# Residue Substitutions in a Nanobody Against a YlxR Domain-Containing Protein

Y89, an aromatic residue on a helix of the target, stood at the centre of the site studied here. Beside it lay a small nonpolar patch formed by the target's V37, P39 and A85. Acidic side chains flanked this patch: E77 and D78 towards one end of the site, E88 and E92 close to Y89 itself. Further off, the target presented R42 and L43 in a loop, with E32 in another. The target was a YlxR domain-containing protein, and the binder was a nanobody, whose three variable loops (CDR1, CDR2 and CDR3) made the contacts.

All structures and outcomes in this section are computational: each reported effect on binding was computed from a modelled interface, not measured in an experiment. Residues were numbered sequentially along each chain, not by an antibody scheme.

Target sequence: MNTIKKTPQRTCVICRTVGSKRGLLRVVRTPEGHVQVDPSGRLSGRGAYLCREGRCLNMALKDNKIEHILKVKISPEDRESLKTAIGEYIKEQAVV

Starting nanobody sequence: QVQLVESGGGLVQTGDSLRLSCAASGRTDGTQSLGWFRQAPGKERELVAAITILTGRPYYADFAKGRFTISRDNAKNMLYLRMSSLKPEDTAVYYCAAALRHHKKFLPENFDYWGQGTQVTVSS

A model of the two together, with the target as the first chain:
């Protein structure tokens, strides 16, 4: 007796590539209005998903796309936190 | 909204090993970094080690490299610090801390939640 379970699918808001929920990086607006990365995917709030590749991540930081999808203006503090987290994440992927 | 409780401190001798634990509860999913800090009498609180949640990458103060290991058990919401080759200079109160935002540096002012601390005393 076999049960096959599928990982939920999500779409990158930058390039529209479909991937597993775990294969994309979630950025969330919490009910309190804070915007942050959500590596576990468990935070409450409106989410946007990004490819874990540097191109989409960099475009998300430069583009108003995340603000439009999350329907929020990102505070200066949250913007700096996002830039730092994503920048460090991209650097980690470049290490071979 | 995050509560942190340290345990595992005590009196040990030079050369001994000790493992500190930090139990996190409350709204822990929003945490971006976790860390261990220490404060000896008359000194400023200083970083021992930290870990970022997104990458899982550990960071160590120079005095901790090669002797201390930070690790996290996400399923249990636990943060650990394994300390080996302890020296009298390691005598301090050790604090668990959590940061809600990602910062380039792990300064005490960048951490939002703190435990009450656990004493580690290393005798000669």
């Amino acid at each position: 007796m076999n049960t096959i379970k599928k990982t939920p699918q999500r779409t990158c808001v930058i390039c529209r590539t479909v991937g597993s929920k775990r294969g994309l990086l979630r950025v969330v607006r919490t009910p309190e209005g804070h915007v942050q990365v959500d590596p576990s995917g468990r935070l409450s709030g409106r989410g946007a998903y990004l490819c874990r590749e540097g191109r989409c991540l960099n475009m998300a930081l430069k583009d108003n796309k995340i603000e439009h999808i999350l329907k929020v203006k990102i505070s200066p503090e949250d913007r700096e936190s996002l830039k730092t987290a994503i920048g460090e994440y991209i650097k980690e992927q470049a290490v071979v | 909204q995050v509560q942190l409780v340290e345990s595992g401190g005590g009196l040990v001798q030079t050369g001994d090993s000790l493992r500190l634990s930090c139990a996190a509860s409350g709204r822990t999913d929003g945490t971006q970094s976790l860390g261990w800090f220490r404060q000896a009498p008359g000194k400023e609180r200083e970083l021992v080690a930290a870990i970022t949640i997104l990458t899982g990458r550990p960071y160590y103060a120079d005095f901790a490299k090669g002797r201390f290991t930070i690790s996290r058990d996400n399923a249990k919401n636990m943060l650990y610090l394994r300390m080996s080759s302890l020296k009298p200079e390691d005598t301090a109160v050790y604090y668990c801390a959590a940061a809600l935002r990602h910062h380039k540096k792990f300064l005490p002012e960048n951490f939002d939640y703190w435990g009450q601390g656990t004493q580690v005393t290393v005798s000669s």

In the sections that follow, each candidate was compared with the parent, the best design reached up to that point.

## 1. R27P

The substitution R27P fell in CDR1 of the binder, where R27 formed a salt bridge with the target's E32. With R27P, the binder was expected to bind about as tightly as the parent, which was retained. P27 made no lasting contact with the target. The salt bridge therefore seems to have contributed little, perhaps because it lay at the margin of the interface.

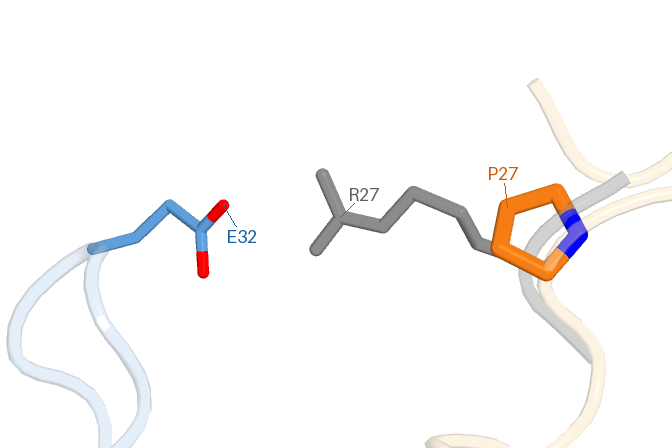
The R27P substitution beside target residue E32, with the old side chain in gray, the new one in orange and the target in blue. The close-ups each come from a single predicted structure, whose polar contacts are dashed; the discussion ignores those that don't recur across predictions.

## 2. L54S/R101Q

This candidate altered two loops. In CDR2, L54 had rested against the target's P39, A85 and Y89; in CDR3, R101 had lain against E77 and S81 and formed a salt bridge with D78. L54S/R101Q was scored. Verdict: a large predicted loss, and the parent stood. The model gave no reliable placement of the binder, so no new contacts can be described. Serine offers little nonpolar surface and glutamine carries no charge, so either change could have hurt; their shares cannot be separated.

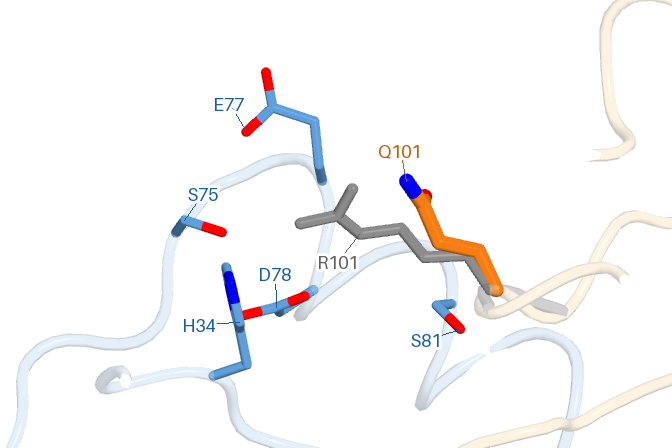
R101Q laid onto the earlier design's pose, near target residues E77, D78 and S81.

## 3. H102N

H102, in CDR3, had touched the target's S81, T84, A85 and E88. Its backbone hydrogen-bonded to S81, and it formed a further hydrogen bond with E88. H102N was predicted to be a large gain for binding, and it became the parent. N102 kept the backbone hydrogen bond to S81 and the contacts with S81, T84 and A85, but gave up E88. The binder's T55 now rested against E88 instead. The smaller asparagine may have made room for this exchange, although the contacts alone do not account for so large an effect.

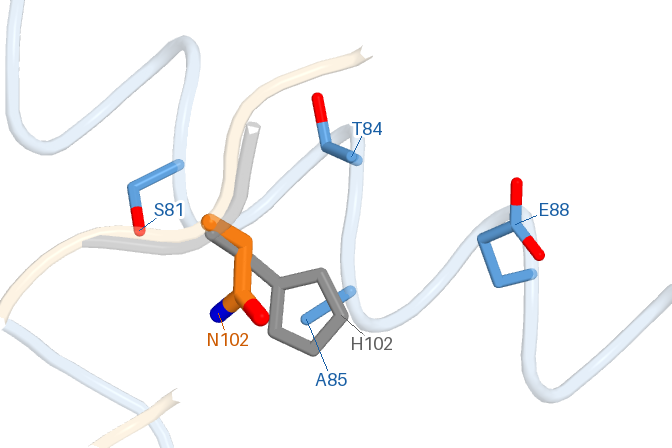
The H102N substitution among target residues S81, T84, A85 and E88.

## 4. R101Y

Here R101 was replaced on its own. In the parent it lay against the target's E77 and S81 and paired with D78 in a salt bridge. With R101Y in place, the target was predicted to be engaged far worse than by the parent, which was kept. Y101 still touched E77 and S81, but the salt bridge was gone. The likely reason is charge: tyrosine can fill space beside these residues, yet it cannot supply the positive charge that suits D78.

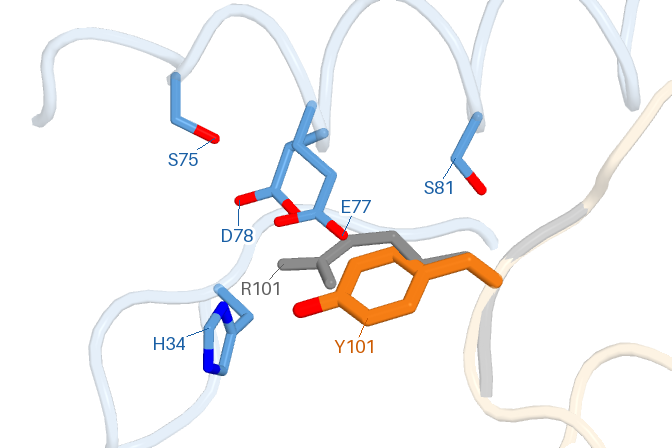
The R101Y substitution near target residues E77, D78 and S81.

## 5. L54M

L54 of CDR2 sat in the nonpolar patch, touching the target's L25, V37, P39, A85 and Y89. With L54M applied, binding to the target was presumably much reduced, and the parent was unchanged. M54 reached the same five residues. The losses appeared elsewhere: the binder's Q32 no longer hydrogen-bonded to the backbone of V37, and T55 no longer touched Y89. Methionine is nonpolar too, but longer and more flexible than leucine, which may have disturbed the fit around it.

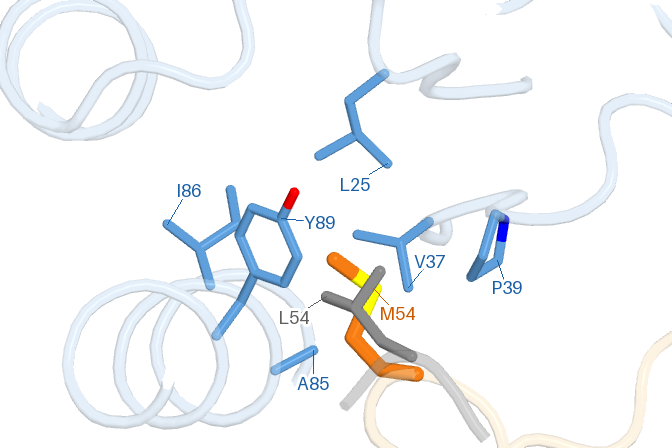
The L54M substitution in the patch formed by target residues L25, V37, P39, A85 and Y89.

## 6. D29E/R101Y

D29, in CDR1, had touched the target's R42 and L43 and formed a salt bridge with R42. R101 had its usual place beside E77 and S81, with its salt bridge to D78. With D29E/R101Y, the binder was expected to bind far less tightly, and the parent was retained. E29 still lay against R42 and L43, but without the salt bridge; Y101 again kept E77 and S81 and lost D78. L54 also lost its contact with V37. R101Y alone had already been predicted to cost heavily, so the effect of D29E remains unclear.

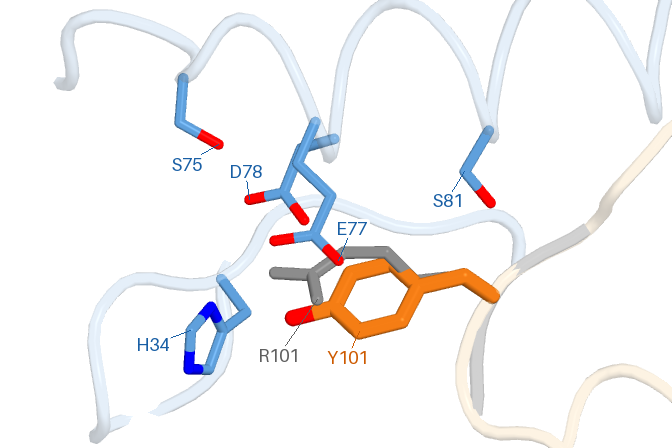
The R101Y substitution, from the D29E/R101Y candidate, near target residues E77, D78 and S81.

## 7. D29S/I53F

D29 was substituted again, this time together with I53 of CDR2, which had rested against the target's P39. D29 itself contributed the salt bridge with R42 and contacts with R42 and L43. D29S/I53F was scored. Verdict: a predicted loss, so the parent stood. S29 touched only L43, and F53 made only marginal contact with P39. Serine is small and uncharged, and so may have offered R42 and L43 too little, but the two effects were not isolated.

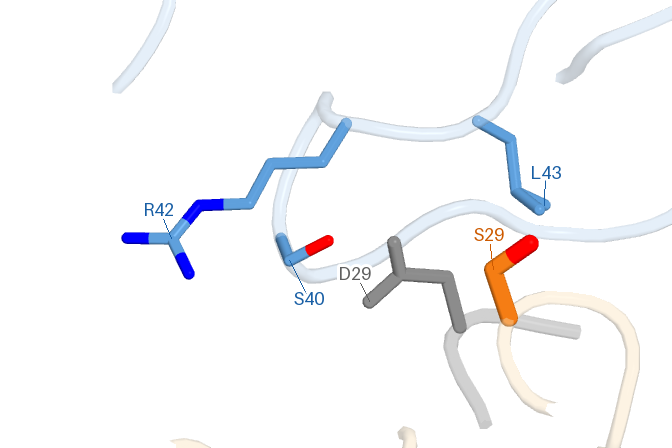
The D29S substitution near target residues S40, R42 and L43.

## 8. D29L/G30L/T31I

Three neighbouring CDR1 residues were substituted together. D29 held the salt bridge and contacts with the target's R42 and L43, the backbone of G30 hydrogen-bonded to Q36, and T31 had no lasting contact. D29L/G30L/T31I was predicted to be a gain for binding, and it became the parent. L29 still lay against R42 and L43, though without a salt bridge. L30 kept the backbone hydrogen bond to Q36 and added contact with L43, while I31 touched nothing on the target. Added nonpolar surface facing L43 is a plausible reason, but the gain belongs to the three substitutions jointly.

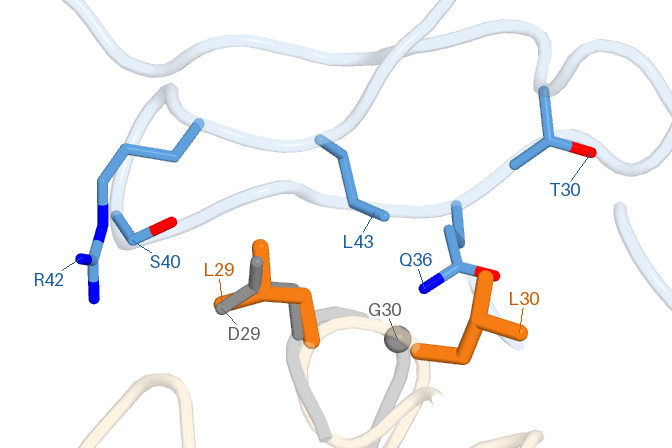
The D29L and G30L substitutions near target residues Q36, R42 and L43.

## 9. S33Q/A99S

Neither S33 of CDR1 nor A99 of CDR3 had a lasting contact with the target. With S33Q/A99S in place, the target was predicted to be engaged better than by the parent, and the pair was carried forward. Q33 and S99 also made no lasting contact. The one change at the interface was that the binder's K104, in CDR3, now rested against T84. An indirect effect on the loops is possible, but the contacts do not explain the gain or divide it between the two.

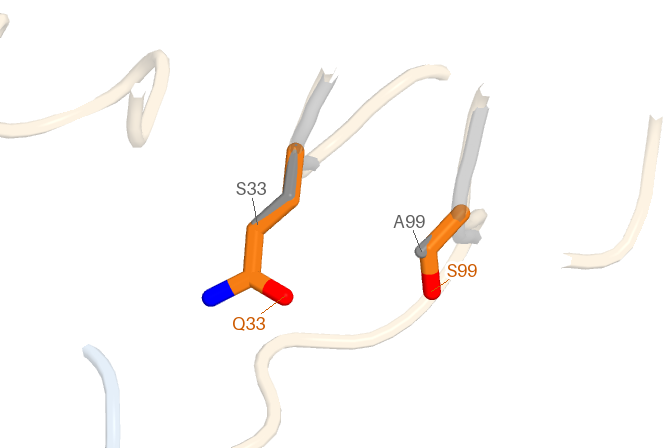
The S33Q and A99S substitutions, with no target residue close enough to be drawn.

## 10. L54M

L54M was tested again, now in the altered parent, where L54 touched the target's V37, P39, A85 and Y89. With L54M applied, binding to the target was presumably reduced, and the parent was kept. M54 contacted L25, V37, P39 and Y89 but no longer A85, and the binder's T55 lost a hydrogen bond to E88. As before, methionine's longer, more flexible chain seems a poorer match for this patch than leucine.

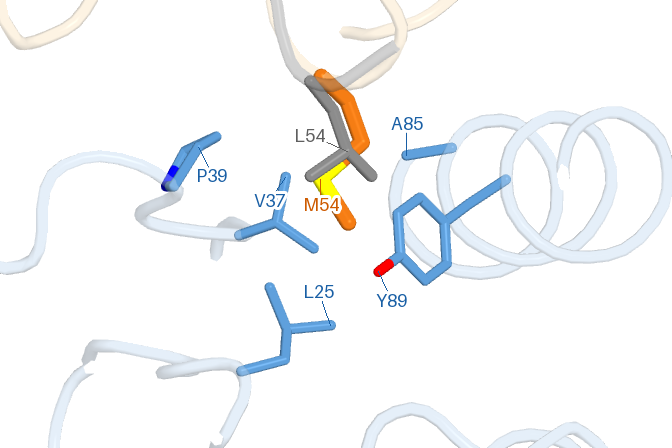
The L54M substitution in the later parent, near target residues L25, V37, P39, A85 and Y89.

## 11. L54Y/R57N/K104L

This candidate changed L54 in the nonpolar patch, R57 of CDR2, which touched the target's E92 and formed a salt bridge with it, and K104, which rested against T84. With L54Y/R57N/K104L, the binder was expected to bind far less tightly, and the parent was unchanged. No dependable binding arrangement was modelled. Tyrosine is bulkier than leucine, and asparagine lacks the charge to pair with E92; either may have contributed, but no single substitution can be blamed.

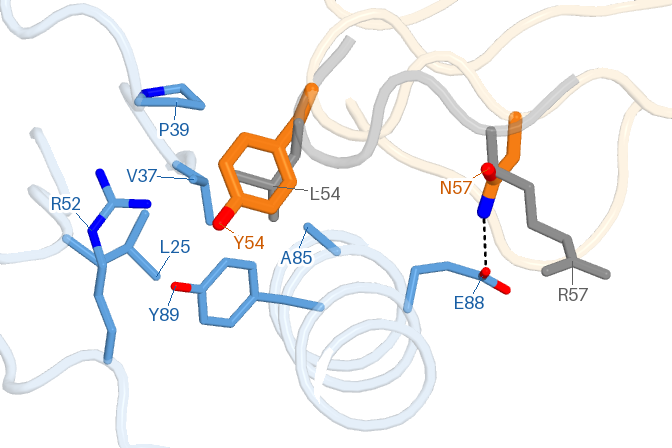
The L54Y and R57N substitutions near target residues V37, P39, A85, E88 and Y89.

## 12. L30F/L54V/R101M

L30 had touched the target's L43 and hydrogen-bonded through its backbone to Q36. L54 occupied the patch around Y89, and R101 held its salt bridge with D78 beside E77 and S81. L30F/L54V/R101M was scored. Verdict: a large predicted loss, with the parent retained. The model did not settle on a trustworthy pose. Methionine removed the positive charge facing D78, a probable contributor given the outcome of R101Y alone; the parts played by F30 and V54 remain unknown.

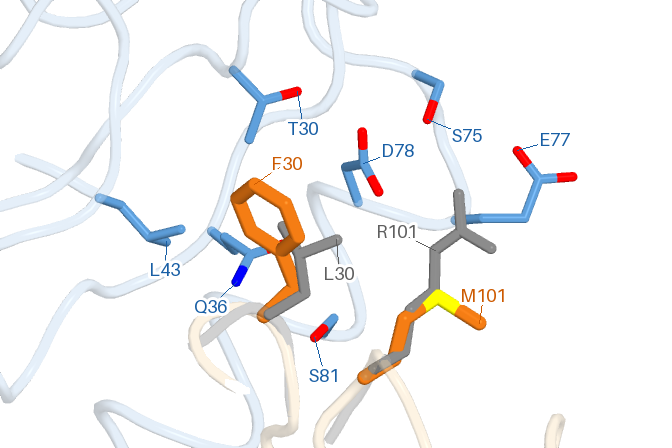
R101M and L30F laid onto the earlier design's pose, near target residues Q36, L43, E77, D78 and S81.

## 13. R27I/R101G

Two arginines were replaced: R27, paired with the target's E32, and R101, paired with D78 and in contact with E77 and S81. R27I/R101G was predicted to be a large loss for binding, and the parent stood. The binder's placement was again too uncertain for new contacts to be read. Glycine has neither charge nor side chain to offer D78, so R101G is the likelier source, although R27I was not tested alone.

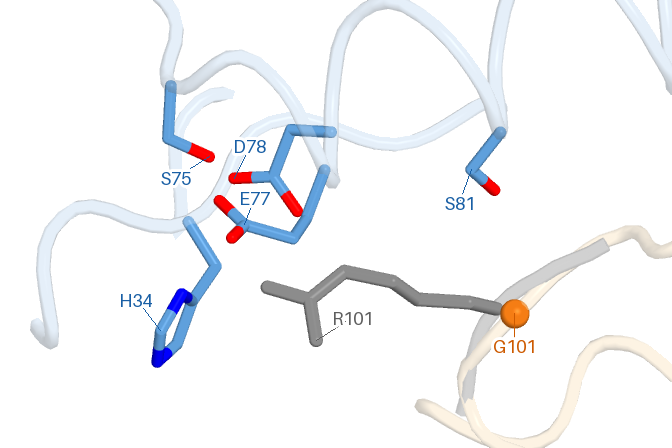
R101G laid onto the earlier design's pose, near target residues E77, D78 and S81.

## 14. Q32N/R101Y

Q32 of CDR1 had rested against the target's Q36, its side chain hydrogen-bonding to the backbone of V37. R101 held its salt bridge with D78 and its contacts with E77 and S81. With Q32N/R101Y in place, the target was predicted to be engaged far worse than by the parent, which was kept. No reliable pose emerged. Losing the arginine's charge probably mattered; whether the shorter asparagine also fell short was not isolated.

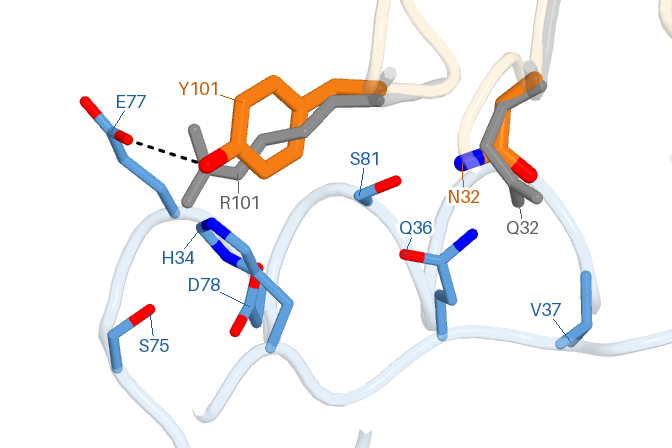
The R101Y and Q32N substitutions near target residues Q36, V37, E77, D78 and S81.

## 15. I53M

I53 rested against the target's P39, at the edge of the nonpolar patch. With I53M applied, binding to the target was presumably maintained at about the same level, and the parent was not replaced. M53 made only slight contact with P39. Both side chains are nonpolar, and P39 was the only residue touched to begin with, which may be why the weaker contact had little predicted effect.

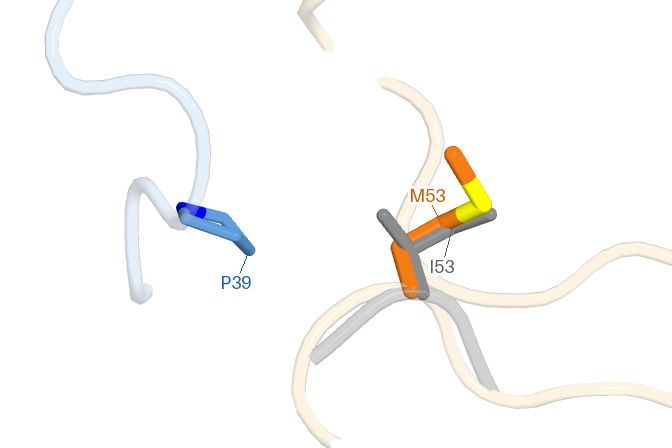
The I53M substitution beside target residue P39.

## 16. L54I/N102E

L54 touched the target's V37, P39, A85 and Y89, while N102 lay against S81, T84 and A85 with its backbone hydrogen-bonded to S81. With L54I/N102E, the binder was expected to bind far less tightly, and the parent was retained. The modelled pose could not be relied on. Glutamate would bring negative charge to a surface already rich in acidic residues, a reasonable suspect, but L54I may have contributed as well.

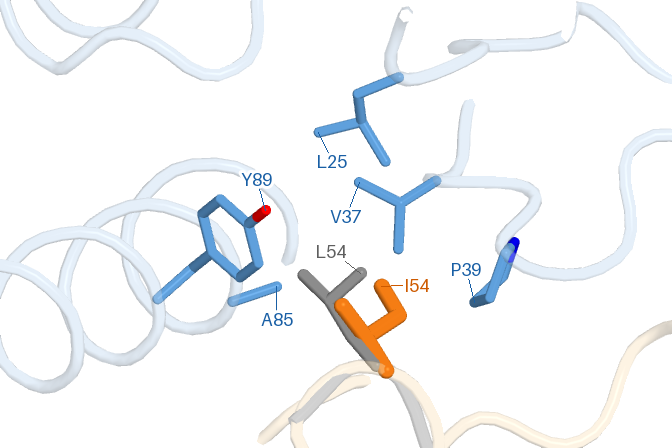
L54I laid onto the earlier design's pose, near target residues L25, V37, P39, A85 and Y89.

## 17. R27K/L30Y/N102M

R27 formed its salt bridge with the target's E32, L30 touched L43 and hydrogen-bonded through its backbone to Q36, and N102 held S81, T84 and A85, with its backbone bonded to S81. R27K/L30Y/N102M was scored. Verdict: a predicted loss, and the parent stood. K27 preserved the salt bridge. Y30 touched T30 and L43 of the target but lost the hydrogen bond to Q36. M102 kept its earlier contacts and added E88. Elsewhere, L29 lost L43, and the hydrogen bonds from Q32 to V37 and from T52 to E88 disappeared. The larger side chains at positions 30 and 102 may have disturbed their neighbours, but their effects cannot be separated.

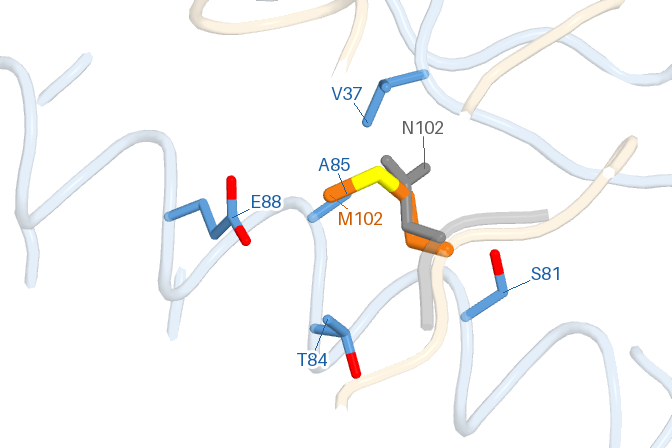
The N102M substitution near target residues S81, T84, A85 and E88.

## 18. L29M/R57K

L29 had touched the target's R42 and L43, and R57 had lain against E92 in a salt bridge. L29M/R57K was predicted to be roughly neutral for binding, so the parent was unchanged. M29 kept R42 but lost L43, while K57 retained the salt bridge with E92 and also touched E88. Both exchanges were conservative, one nonpolar and one positively charged, which probably explains why the pair was tolerated.

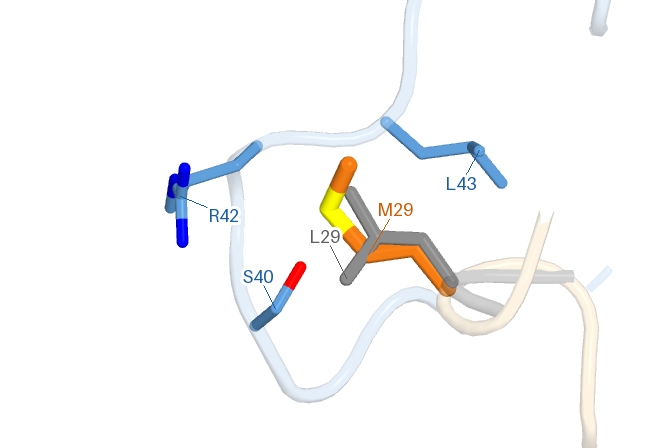
The L29M substitution near target residues S40, R42 and L43.

## The resulting design

The best design overall was the parent established by S33Q/A99S. It combined those two substitutions with H102N and D29L/G30L/T31I, and was predicted to bind far better than the starting nanobody.

Final nanobody sequence: QVQLVESGGGLVQTGDSLRLSCAASGRTLLIQQLGWFRQAPGKERELVAAITILTGRPYYADFAKGRFTISRDNAKNMLYLRMSSLKPEDTAVYYCAASLRNHKKFLPENFDYWGQGTQVTVSS

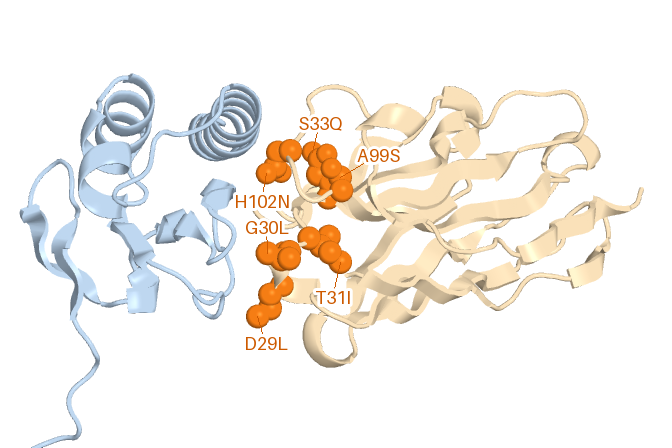
The whole final complex, with the target in pale blue, the binder in pale orange and the side chains that differ from the start as orange spheres.

## What this target wants from a binder

The predictions favour a positively charged arginine at binder position 101, facing the target's D78 and E77. Tyrosine alone was predicted to be much worse there, and every combination that removed this arginine also lost heavily. At position 54, they favour leucine against V37, P39, A85 and Y89. Methionine alone was unfavourable in two parents; serine, tyrosine, valine and isoleucine appeared only in losing combinations, so their individual costs remain uncertain.

At position 102, asparagine was strongly preferred to histidine, with its backbone bonded to S81. Glutamate and methionine occurred there only in losing combinations, which makes acidic or larger side chains doubtful choices. Near R42 and L43, leucine at positions 29 and 30 appears suitable, although its gain was shared with T31I, and the aromatic replacements at 30 were seen only in losing combinations. Position 57 should probably keep a positive charge for E92, since lysine was tolerated alongside L29M, and asparagine was seen only in a losing combination. Glutamine at position 32, bonded to the backbone of V37, is best kept, though its replacement was never tested alone.

Other positions look more permissive. R27 could become proline, and I53 methionine, with little predicted change. The gain from S33Q/A99S is a reminder that residues without target contacts can still matter, here for reasons the model does not reveal. Overall, the predictions favour preserving the arginine at 101 and the leucine at 54, and avoiding changes that strip positive charge from the side facing D78 or disturb the nonpolar patch beside Y89.